The starting design was a 124-residue nanobody (VHH) modelled against an NAD(P)-binding domain-containing protein from Streptomyces, possibly just one domain of it. All structures and binding changes below were predicted computationally, and none was confirmed by measurement.

Target sequence: MERIGIIGVGEIGRAVVEGLSDGVEEPPEIHLSPRGARTAAELAGRYPNVRARAGNQDVVDGSDVVIVAVRPQDRAEALDALLVGLGRPGRPS

Starting nanobody: QVQLVESGGGLVQPGGSLRLSCAASGFISSNETMGWFRQDPGKEREFVAALYLSSGSTAYADSVKGRFTISRDNAKNTLYLQMNNPKPEDTAVYYCARMPRGYVGDYEILIIYWGQGTQVTVSS

Predicted starting complex, target first:
């Protein structure tokens, strides 16, 4: 079973979860970051393969593949700044 | 389909050097970024270095700038991390990564695939 992590749960993260889960017989295990908590909780309640995690570290540690959605305003940041932010509590995306 | 296999880890003394290798099977597009991450047990996985394949540009975490060098051998499809003057705080499992990019509307999607990791221990 493939384990997929999603950091930056919003419209893009929702679409990815729904695309991987709706009507799928063996959907992957999906771990959602705590950023966007209302969306994460809604999706975890809707899909049994989806878990909302306490922190980004839990998402990274539980996943074989991690998907990060980068907002347009964050494009000017170096890749290392975005990935360092994966473990920082309270950093907005 | 694409597999990343790290090698070259081990025990190294402070001030020495060590070279990590990451052999990639399969084709990797020039639009991807490849890189190295590291993680201590119980700590967060952190960025170390990246190589932007289209331009050859590199990026490094501040903690390793001037000491570590990322490079690639295109003929062998192999990514390297040269670790010079390592310090005890560099002790970690080092992961090779490939990071294809995608776009949905204005959002950039970064997908990160990891290797299995190779342990580097810098003796005190």
């Amino acid at each position: 079973m493939e384990r997929i992590g999603i950091i930056g749960v919003g419209e893009i993260g929702r679409a990815v979860v729904e695309g991987l889960s709706d009507g799928v017989e063996e959907p992957p295990e999906i771990h959602l970051s705590p950023r966007g908590a209302r969306t994460a909780a809604e999706l975890a309640g809707r899909y049994p393969n989806v878990r909302a995690r306490a922190g980004n570290q839990d998402v990274v540690d539980g996943s074989d593949v991690v998907i990060v959605a980068v907002r347009p305003q964050d494009r000017a940041e170096a890749l290392d700044a975005l990935l360092v932010g994966l473990g920082r509590p309270g950093r907005p995306s | 389909q694409v597999q990343l296999v790290e090698s070259g880890g081990g025990l190294v003394q402070p001030g020495g050097s060590l070279r990590l290798s990451c052999a990639a099977s399969g084709f990797i597009s020039s639009n991807e970024t490849m890189g190295w991450f590291r993680q201590d047990p119980g700590k967060e996985r952190e960025f170390v270095a990246a190589l932007y394949l289209s331009s050859g540009s590199t990026a490094y975490a501040d903690s390793v700038k001037g000491r570590f060098t990322i490079s690639r051998d295109n003929a062998k499809n192999t990514l390297y991390l040269q670790m010079n003057n390592p310090k005890p705080e560099d002790t970690a499992v080092y992961y090779c990564a490939r990071m294809p990019r995608g776009y949905v509307g204005d959002y950039e999607i970064l997908i990160i695939y990891w290797g299995q990791g190779t342990q580097v221990t810098v003796s005190s």

Residues are numbered sequentially along each chain, without an antibody numbering scheme. The binder's CDR3 lay along a target strand, with Glu108, Leu110 and Ile112 forming backbone hydrogen bonds to target Val70, Val68 and Val66, respectively. Binder Val104, Asp106, Tyr107, Ile109 and Tyr113 added side-chain packing. In the framework, Gln39 hydrogen-bonded to target Asp61, Glu44 and Arg45 rested on the target helix carrying Gln57 and Val60, and Phe47 met target Leu83.

## Variant 1: Glu108Phe and Leu110Asp

Both original residues paired with the target strand, at Val70 and Val68. The mutations were evaluated for their effect on binding, and the prediction was unfavorable. No reliable pose emerged. Aspartate would put a charge near target Val68, Leu79 and Leu83, a plausible cost, although the two changes were not separated.

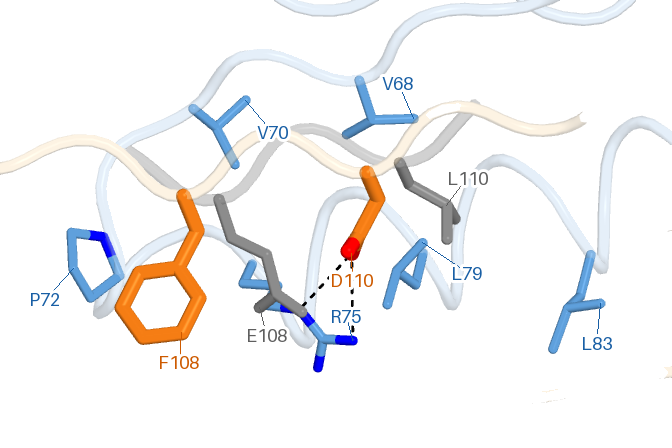
Leu110Asp and Glu108Phe near target Val68, Val70, Arg75 and Leu83, with old side chains gray, new ones orange and target residues blue. These views use one predicted model apiece and draw its polar contacts as dashes; only those that persist from model to model count as bonds in the text.

## Variant 2: Tyr107Arg and Leu110Phe

Binder Tyr107 lay against target Ile12 and Arg71, and Leu110 paired with target Val68. With these mutations, predicted binding got worse, and the complex could not be placed with confidence. The new arginine may have been repelled by target Arg71, or the rigid phenylalanine may have fitted poorly where leucine had been.

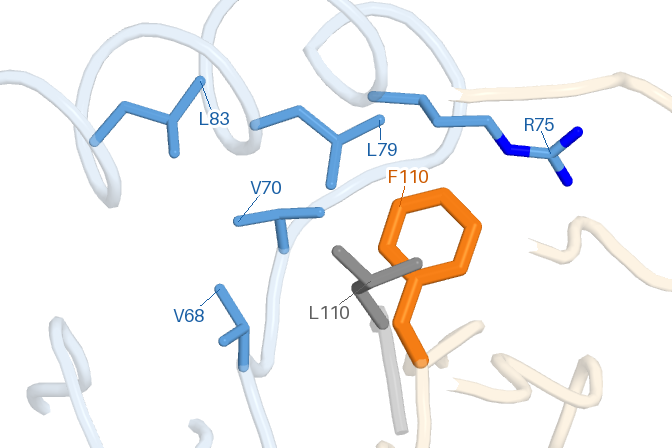
Leu110Phe beside target Val68, Val70, Leu79 and Leu83.

## Variant 3: Leu110Pro

This mutation changed only the residue whose backbone bonded to target Val68. The variant was predicted to be a worse binder than the current lead, still the starting design, and gave no dependable pose. Proline lacks an amide hydrogen and restricts the backbone, so it probably interrupted the strand pairing.

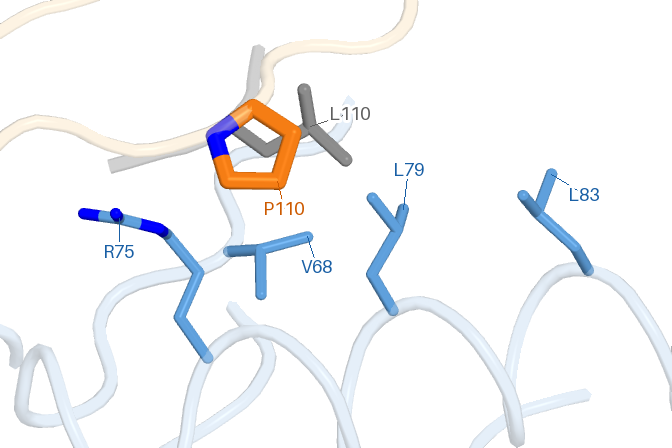
Leu110Pro with target Val68, Arg75, Leu79 and Leu83.

## Variant 4: Ala50Ile and Tyr113Trp

Ala50 in CDR2 grazed target Leu79, while Tyr113 rested on target Val65. The computed effect on binding was unfavorable, and the binding mode became uncertain. Both replacements added bulk, so crowding was possible at either site.

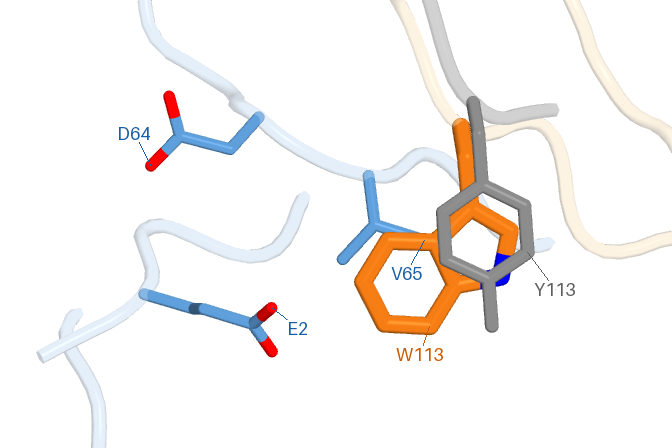
Tyr113Trp near target Glu2, Asp64 and Val65.

## Variant 5: Tyr107Ala and Ile109Tyr

Binder Tyr107 covered target Ile12 and Arg71, and Ile109 sat on target Ala69. Modelled binding got worse, with no trustworthy pose. Alanine removed a broad packing surface, while tyrosine replaced a compact, strand-favoring side chain with a large ring. Either could have been responsible.

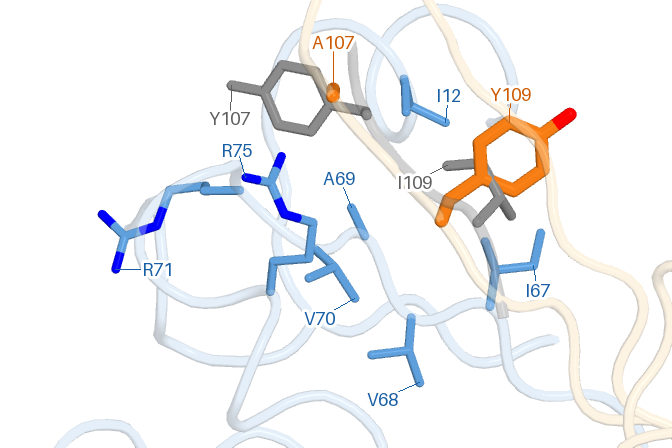
Ile109Tyr and Tyr107Ala around target Ile12, Ala69 and Arg71.

## Variant 6: Ile111Ser and Tyr113Ile

Binder Ile111 lightly brushed target Val65 through Ile67, and Tyr113 leaned on target Val65. The variant was expected to bind less well than the current lead, and its placement was unresolved. Losing nonpolar surface at two nearby positions may have loosened this end of the paired strands.

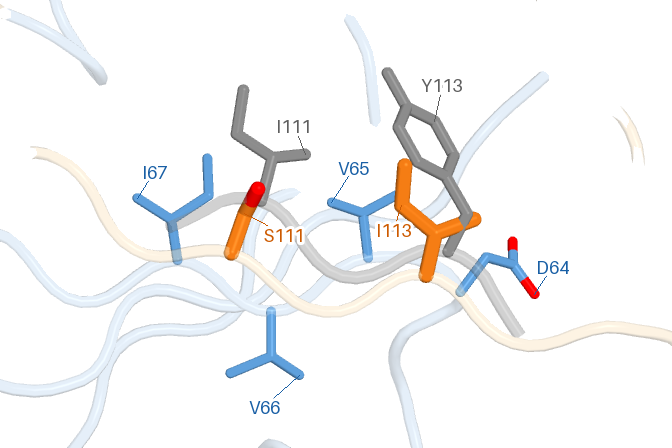
Ile111Ser and Tyr113Ile along target Asp64 to Ile67.

## Variant 7: Thr33Arg

Thr33 in CDR1 had no consistent contact with the target. When the mutation was evaluated, the prediction for binding was neutral. Arg33 just reached target Leu79 and Leu83, and binder Leu110 gained packing on target Leu83. Those leucines offered arginine no charge partner, which may explain the lack of benefit. The starting design remained the lead.

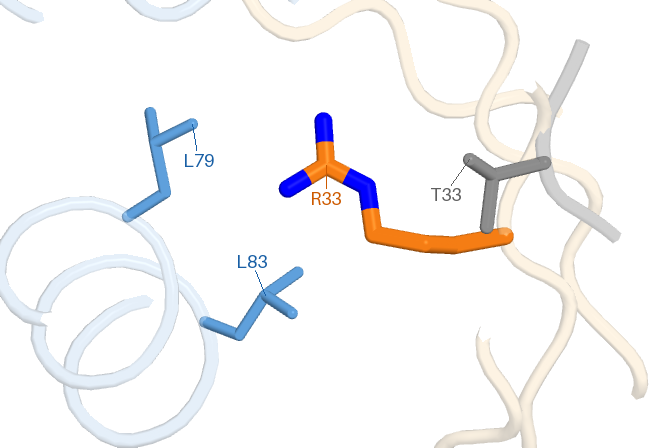
Thr33Arg near target Leu79 and Leu83.

## Variant 8: Ile112Trp and Tyr113Trp

Binder Ile112 paired with target Val66, and Tyr113 contacted target Val65. With two tryptophans here, predicted binding got worse and no convincing pose was found. Adjacent bulky rings may have kept the backbones apart. Tyr113Trp had now appeared in two poorer variants, but never alone.

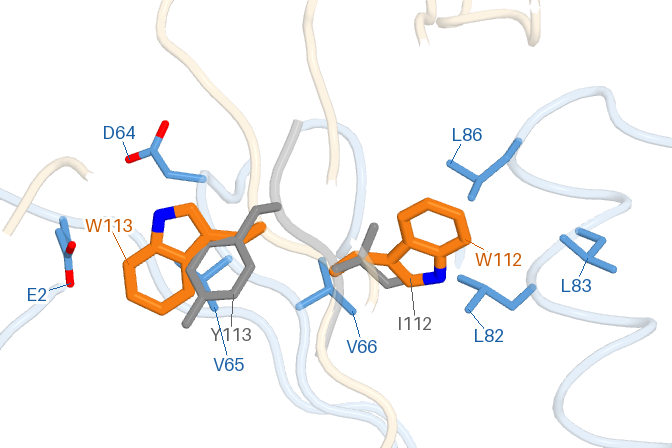
Ile112Trp and Tyr113Trp near target Val65, Val66, Leu83 and Leu86.

## Variant 9: Ser55Tyr and Glu108Phe

Ser55 in CDR2 made no lasting target contact, and Glu108 bonded through its backbone to target Val70. The variant was predicted to be a better binder and became the current lead, carrying both mutations forward.

Phe108 kept the backbone bond and packed on target Arg75, while Tyr55 had no steady partner. The pose shifted: binder Met99 met target Leu86, while binder Glu44 and Phe47 lost target Gly87 and Leu83, respectively. An aromatic face suits arginine's flat guanidinium group, making Phe108 a plausible contributor, though it was not isolated. Its presence here also pointed to Leu110Asp as the likelier problem in variant 1.

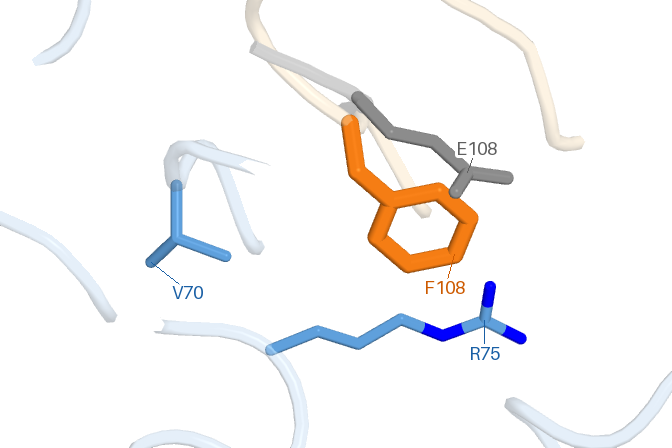
Glu108Phe with target Val70 and Arg75.

## Variant 10: Arg101Tyr

In the current lead, Arg101 hydrogen-bonded to the backbone of target Leu86 but sat near the like charge of target Arg75. The computed effect on binding was neutral, so the mutation was not kept. Tyr101 made no stable contact, and a hydrogen bond from binder Tyr107 to target Glu11 disappeared. Relief of repulsion may have offset the lost bonds.

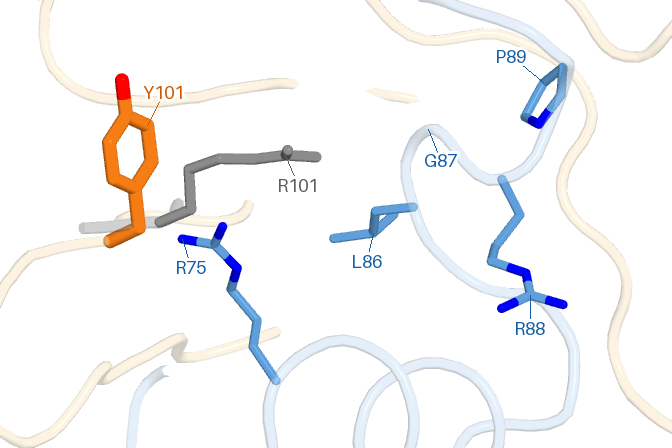
Arg101Tyr near target Arg75 and Leu86 to Pro89.

## Variant 11: Tyr52Lys and Arg101Asp

Tyr52 in CDR2 only skimmed target Gly85, and Arg101 lay near target Arg75 while bonding to target Leu86. Predicted binding stayed about where it was, and so did the lead. Neither new residue held a target contact, and binder Met99 lost target Leu86. Reversing the charge at 101 produced no salt bridge, suggesting that this pose depended little on that position.

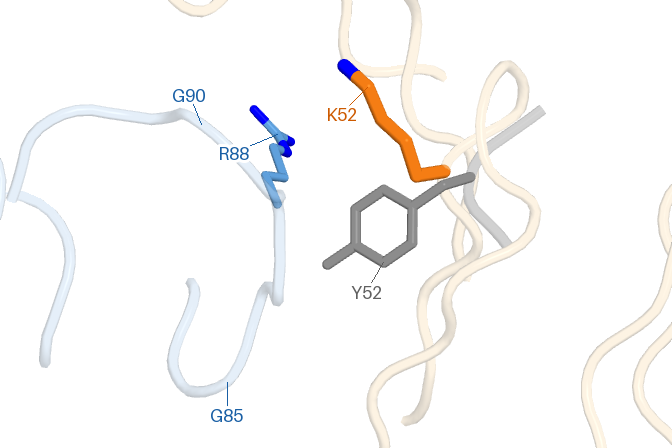
Tyr52Lys near target Gly85, Arg88 and Gly90.

## Variant 12: Ser57Asp and Ile112Leu

Binder Ser57 had no regular partner, and Ile112 paired with target Val66. The variant was expected to bind about as well as the current lead and was not adopted. Asp57 grazed target Arg88, and Leu112 preserved the backbone bond, as a similarly sized hydrophobic residue might. Binder Gln39, Arg45 and Tyr107 lost interactions with target Asp61, Val60 and Glu11, respectively, without an evident net cost.

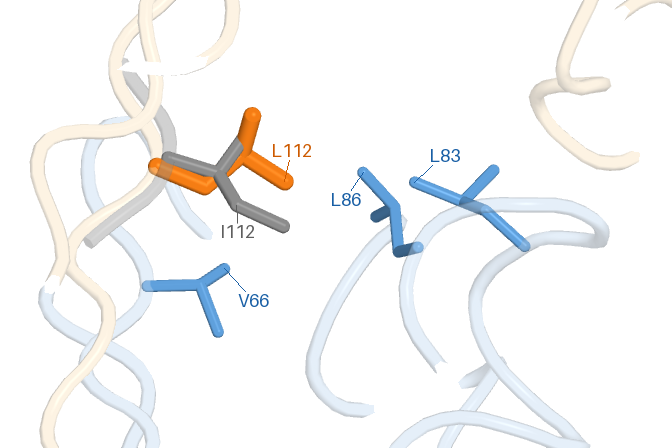
Ile112Leu with target Val66, Leu83 and Leu86.

## Variant 13: Tyr107Pro

Binder Tyr107 hydrogen-bonded to target Glu11 and packed on target Ile12, Val70 and Arg71. The predicted effect on binding was unfavorable. Pro107 retained only target Ile12, and the pose moved, bringing binder Asp106 onto target Pro72 and taking Met99 off target Leu86. Together with the arginine and alanine variants, this suggested that the site favored tyrosine's combination of a broad ring and a hydroxyl.

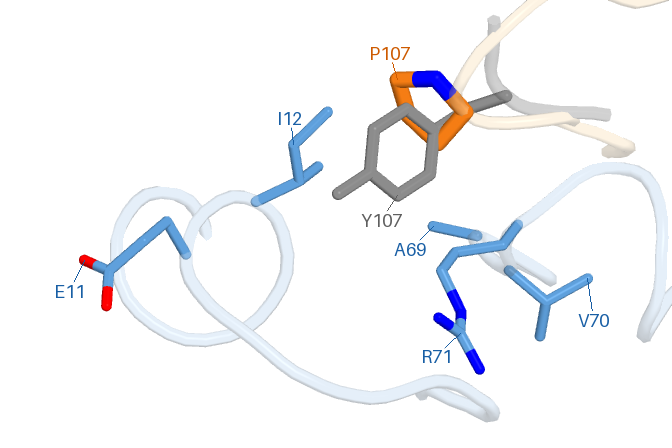
Tyr107Pro among target Glu11, Ile12, Val70 and Arg71.

## Variant 14: Tyr52Trp and Phe108Ser

Binder Tyr52 was in marginal contact with target Gly85, while Phe108 paired with target Val70 and lay on target Arg75. Modelled binding got far worse, leaving no credible pose. Serine removed the ring that had covered the arginine, a likely cost, but the larger tryptophan could also have interfered.

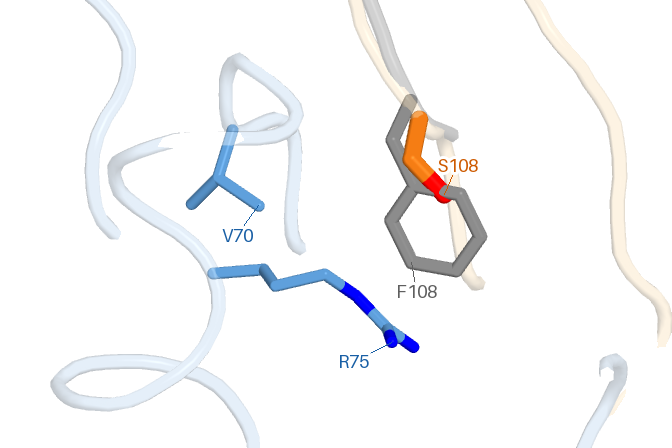
Phe108Ser beside target Val70 and Arg75.

## Variant 15: Ser57Asp and Pro100Lys

Neither Ser57 in CDR2 nor Pro100 in CDR3 touched the target consistently. The variant was predicted to be a better binder than the current lead and replaced it, with both mutations retained. Neither new side chain made a steady contact, so the contacts did not explain the gain. Removing proline might have relaxed CDR3, but Pro100Lys was never tried alone, and Ser57Asp had previously appeared only in a neutral pair.

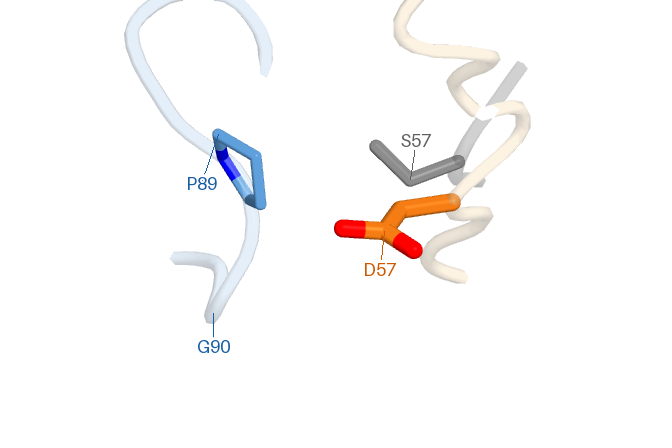
Ser57Asp near target Pro89 and Gly90.

## Variant 16: Tyr103Phe

Binder Tyr103 made glancing contact with target Pro72 and Arg75. Removing its hydroxyl was computed to be neutral for binding, and the lead was unchanged. Phe103 kept the same light contacts, although binder Ile112 lost its packing on target Leu83. The hydroxyl apparently contributed little at this edge of the interface.

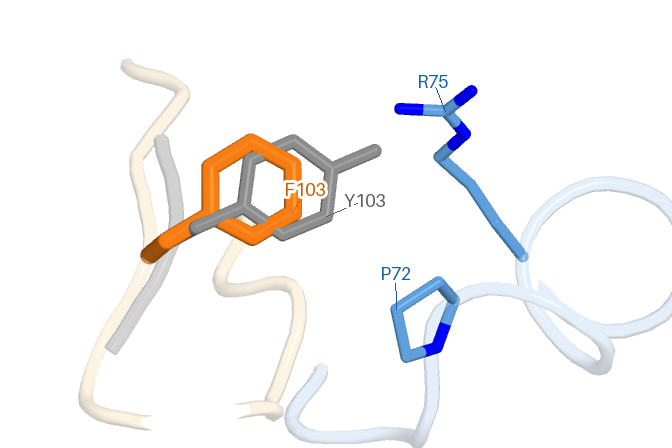
Tyr103Phe near target Pro72 and Arg75.

## Variant 17: Tyr52Ser and Phe108Asn

In this lead, Tyr52 had no persistent target contact, while Phe108 still engaged target Val70 and Arg75. Predicted binding got far worse. Ser52 remained unengaged, and Asn108 kept the backbone bond but lost the arginine packing. The pose shifted, and binder Leu110 and Ile112 no longer packed on target Val68 and Leu83, respectively. As in variant 14, a small polar residue at 108 seemed a poor substitute for the ring, though position 52 had changed both times.

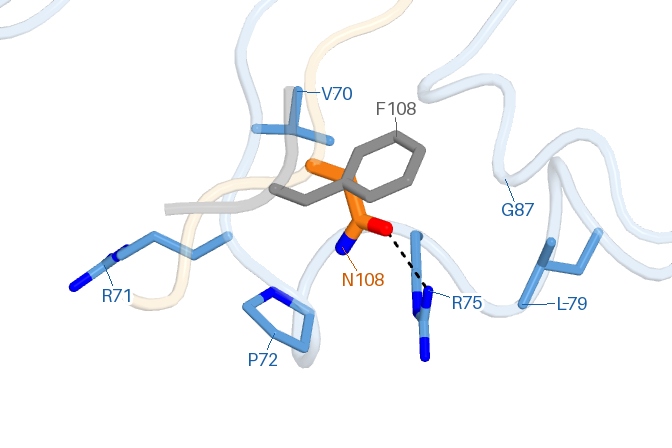
Phe108Asn with target Val70, Arg75, Leu79 and Gly87.

## Variant 18: Tyr52Trp and Ile111Asn

Binder Tyr52 lacked a steady partner, and Ile111 packed on target Ile67. The variant was expected to be a far worse binder than the current lead. Trp52 reached target Arg91, but Asn111 only brushed target Val66 and Ile67. Binder Tyr107 gained a hydrogen bond to target Arg71 and Phe108 packed on target Val70, while Phe37 lost target Leu86. A polar side chain against the hydrophobic strand was a plausible cost, echoing Ile111Ser, although tryptophan at 52 could not be cleared.

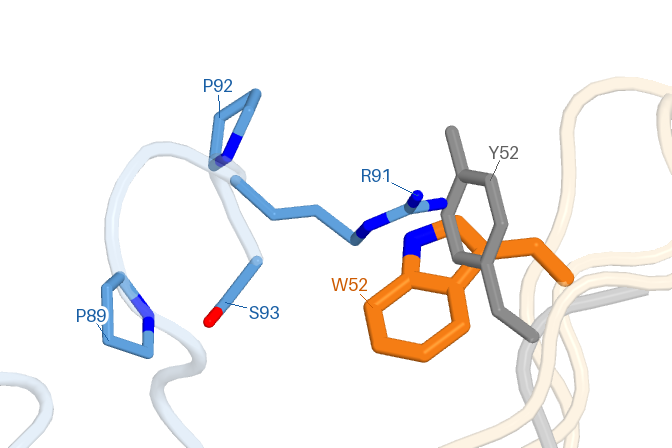
Tyr52Trp near target Pro89, Arg91, Pro92 and Ser93.

## Variant 19: Met99Gly

Met99 in CDR3 packed against target Leu86. The mutation was evaluated for its effect on binding, and the prediction was strongly favorable, making this the new lead. Gly99 hardly touched the leucine. However, binder Tyr52 now hydrogen-bonded to the backbone of target Gly85 and packed on target Gly90, and binder Arg45 gained a backbone hydrogen bond to target Gln57. Methionine had perhaps been an obstacle despite its contact, and removing it may have let the target's C-terminal segment settle against the nanobody. Added backbone flexibility could also have helped.

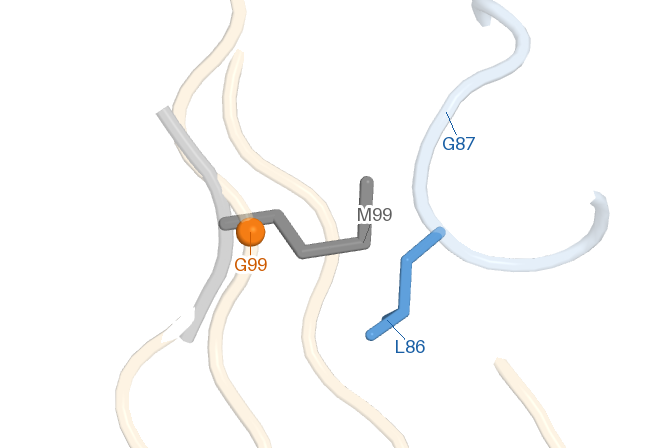
Met99Gly beside target Leu86 and Gly87.

## The final design and what the target favored

The best design overall was variant 19, which combined Ser55Tyr, Ser57Asp, Met99Gly, Pro100Lys and Glu108Phe. It had a confidently modelled interface and was predicted to bind far better than the start.

Final nanobody: QVQLVESGGGLVQPGGSLRLSCAASGFISSNETMGWFRQDPGKEREFVAALYLSYGDTAYADSVKGRFTISRDNAKNTLYLQMNNPKPEDTAVYYCARGKRGYVGDYFILIIYWGQGTQVTVSS

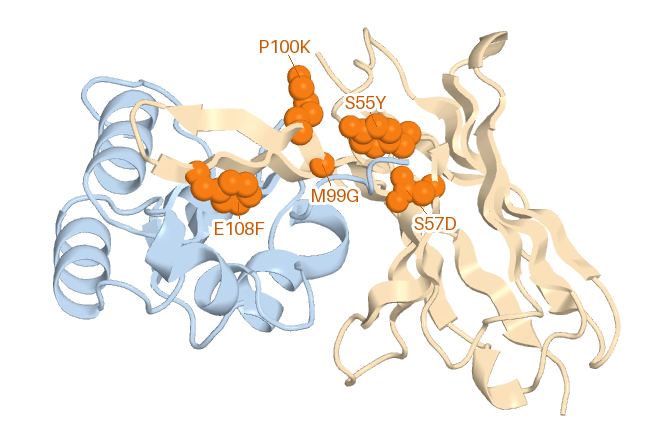
The final complex, with the target pale blue, the binder pale orange and side chains that differ from the start shown as orange spheres.

The predictions favored a CDR3 strand paired through positions 108, 110 and 112 with target Val70, Val68 and Val66, extended by a backbone bond from binder Trp114 to target Asp64. Along it, they favored moderate-sized hydrophobic side chains: leucine at 110, isoleucine at 109 and 111, and isoleucine or leucine at 112. Aromatic residues suited the flanks, with Tyr107 against target Glu11, Ile12 and Arg71, Phe108 against target Arg75 and Leu79, and Tyr113 on target Val65. Binder Asp106 added a salt bridge to target Arg71.

The predictions also favored glycine over methionine at 99. In the final model, target Leu86 was surrounded by binder Thr33, Phe37, Ala97, Leu110 and Ile112. Binder Tyr52, Tyr55, Asp57 and Arg101 held the target segment from Gly85 to Pro92 through packing and hydrogen bonds, while framework Gln39, Glu44 and Arg45 met the neighboring helix.

The clearest changes to avoid were proline at 107 or 110, each tested alone. Paired mutations also argued, less directly, against polar residues at 110 or 111, small polar residues at 108, and larger rings at 109, 110, 112 or 113.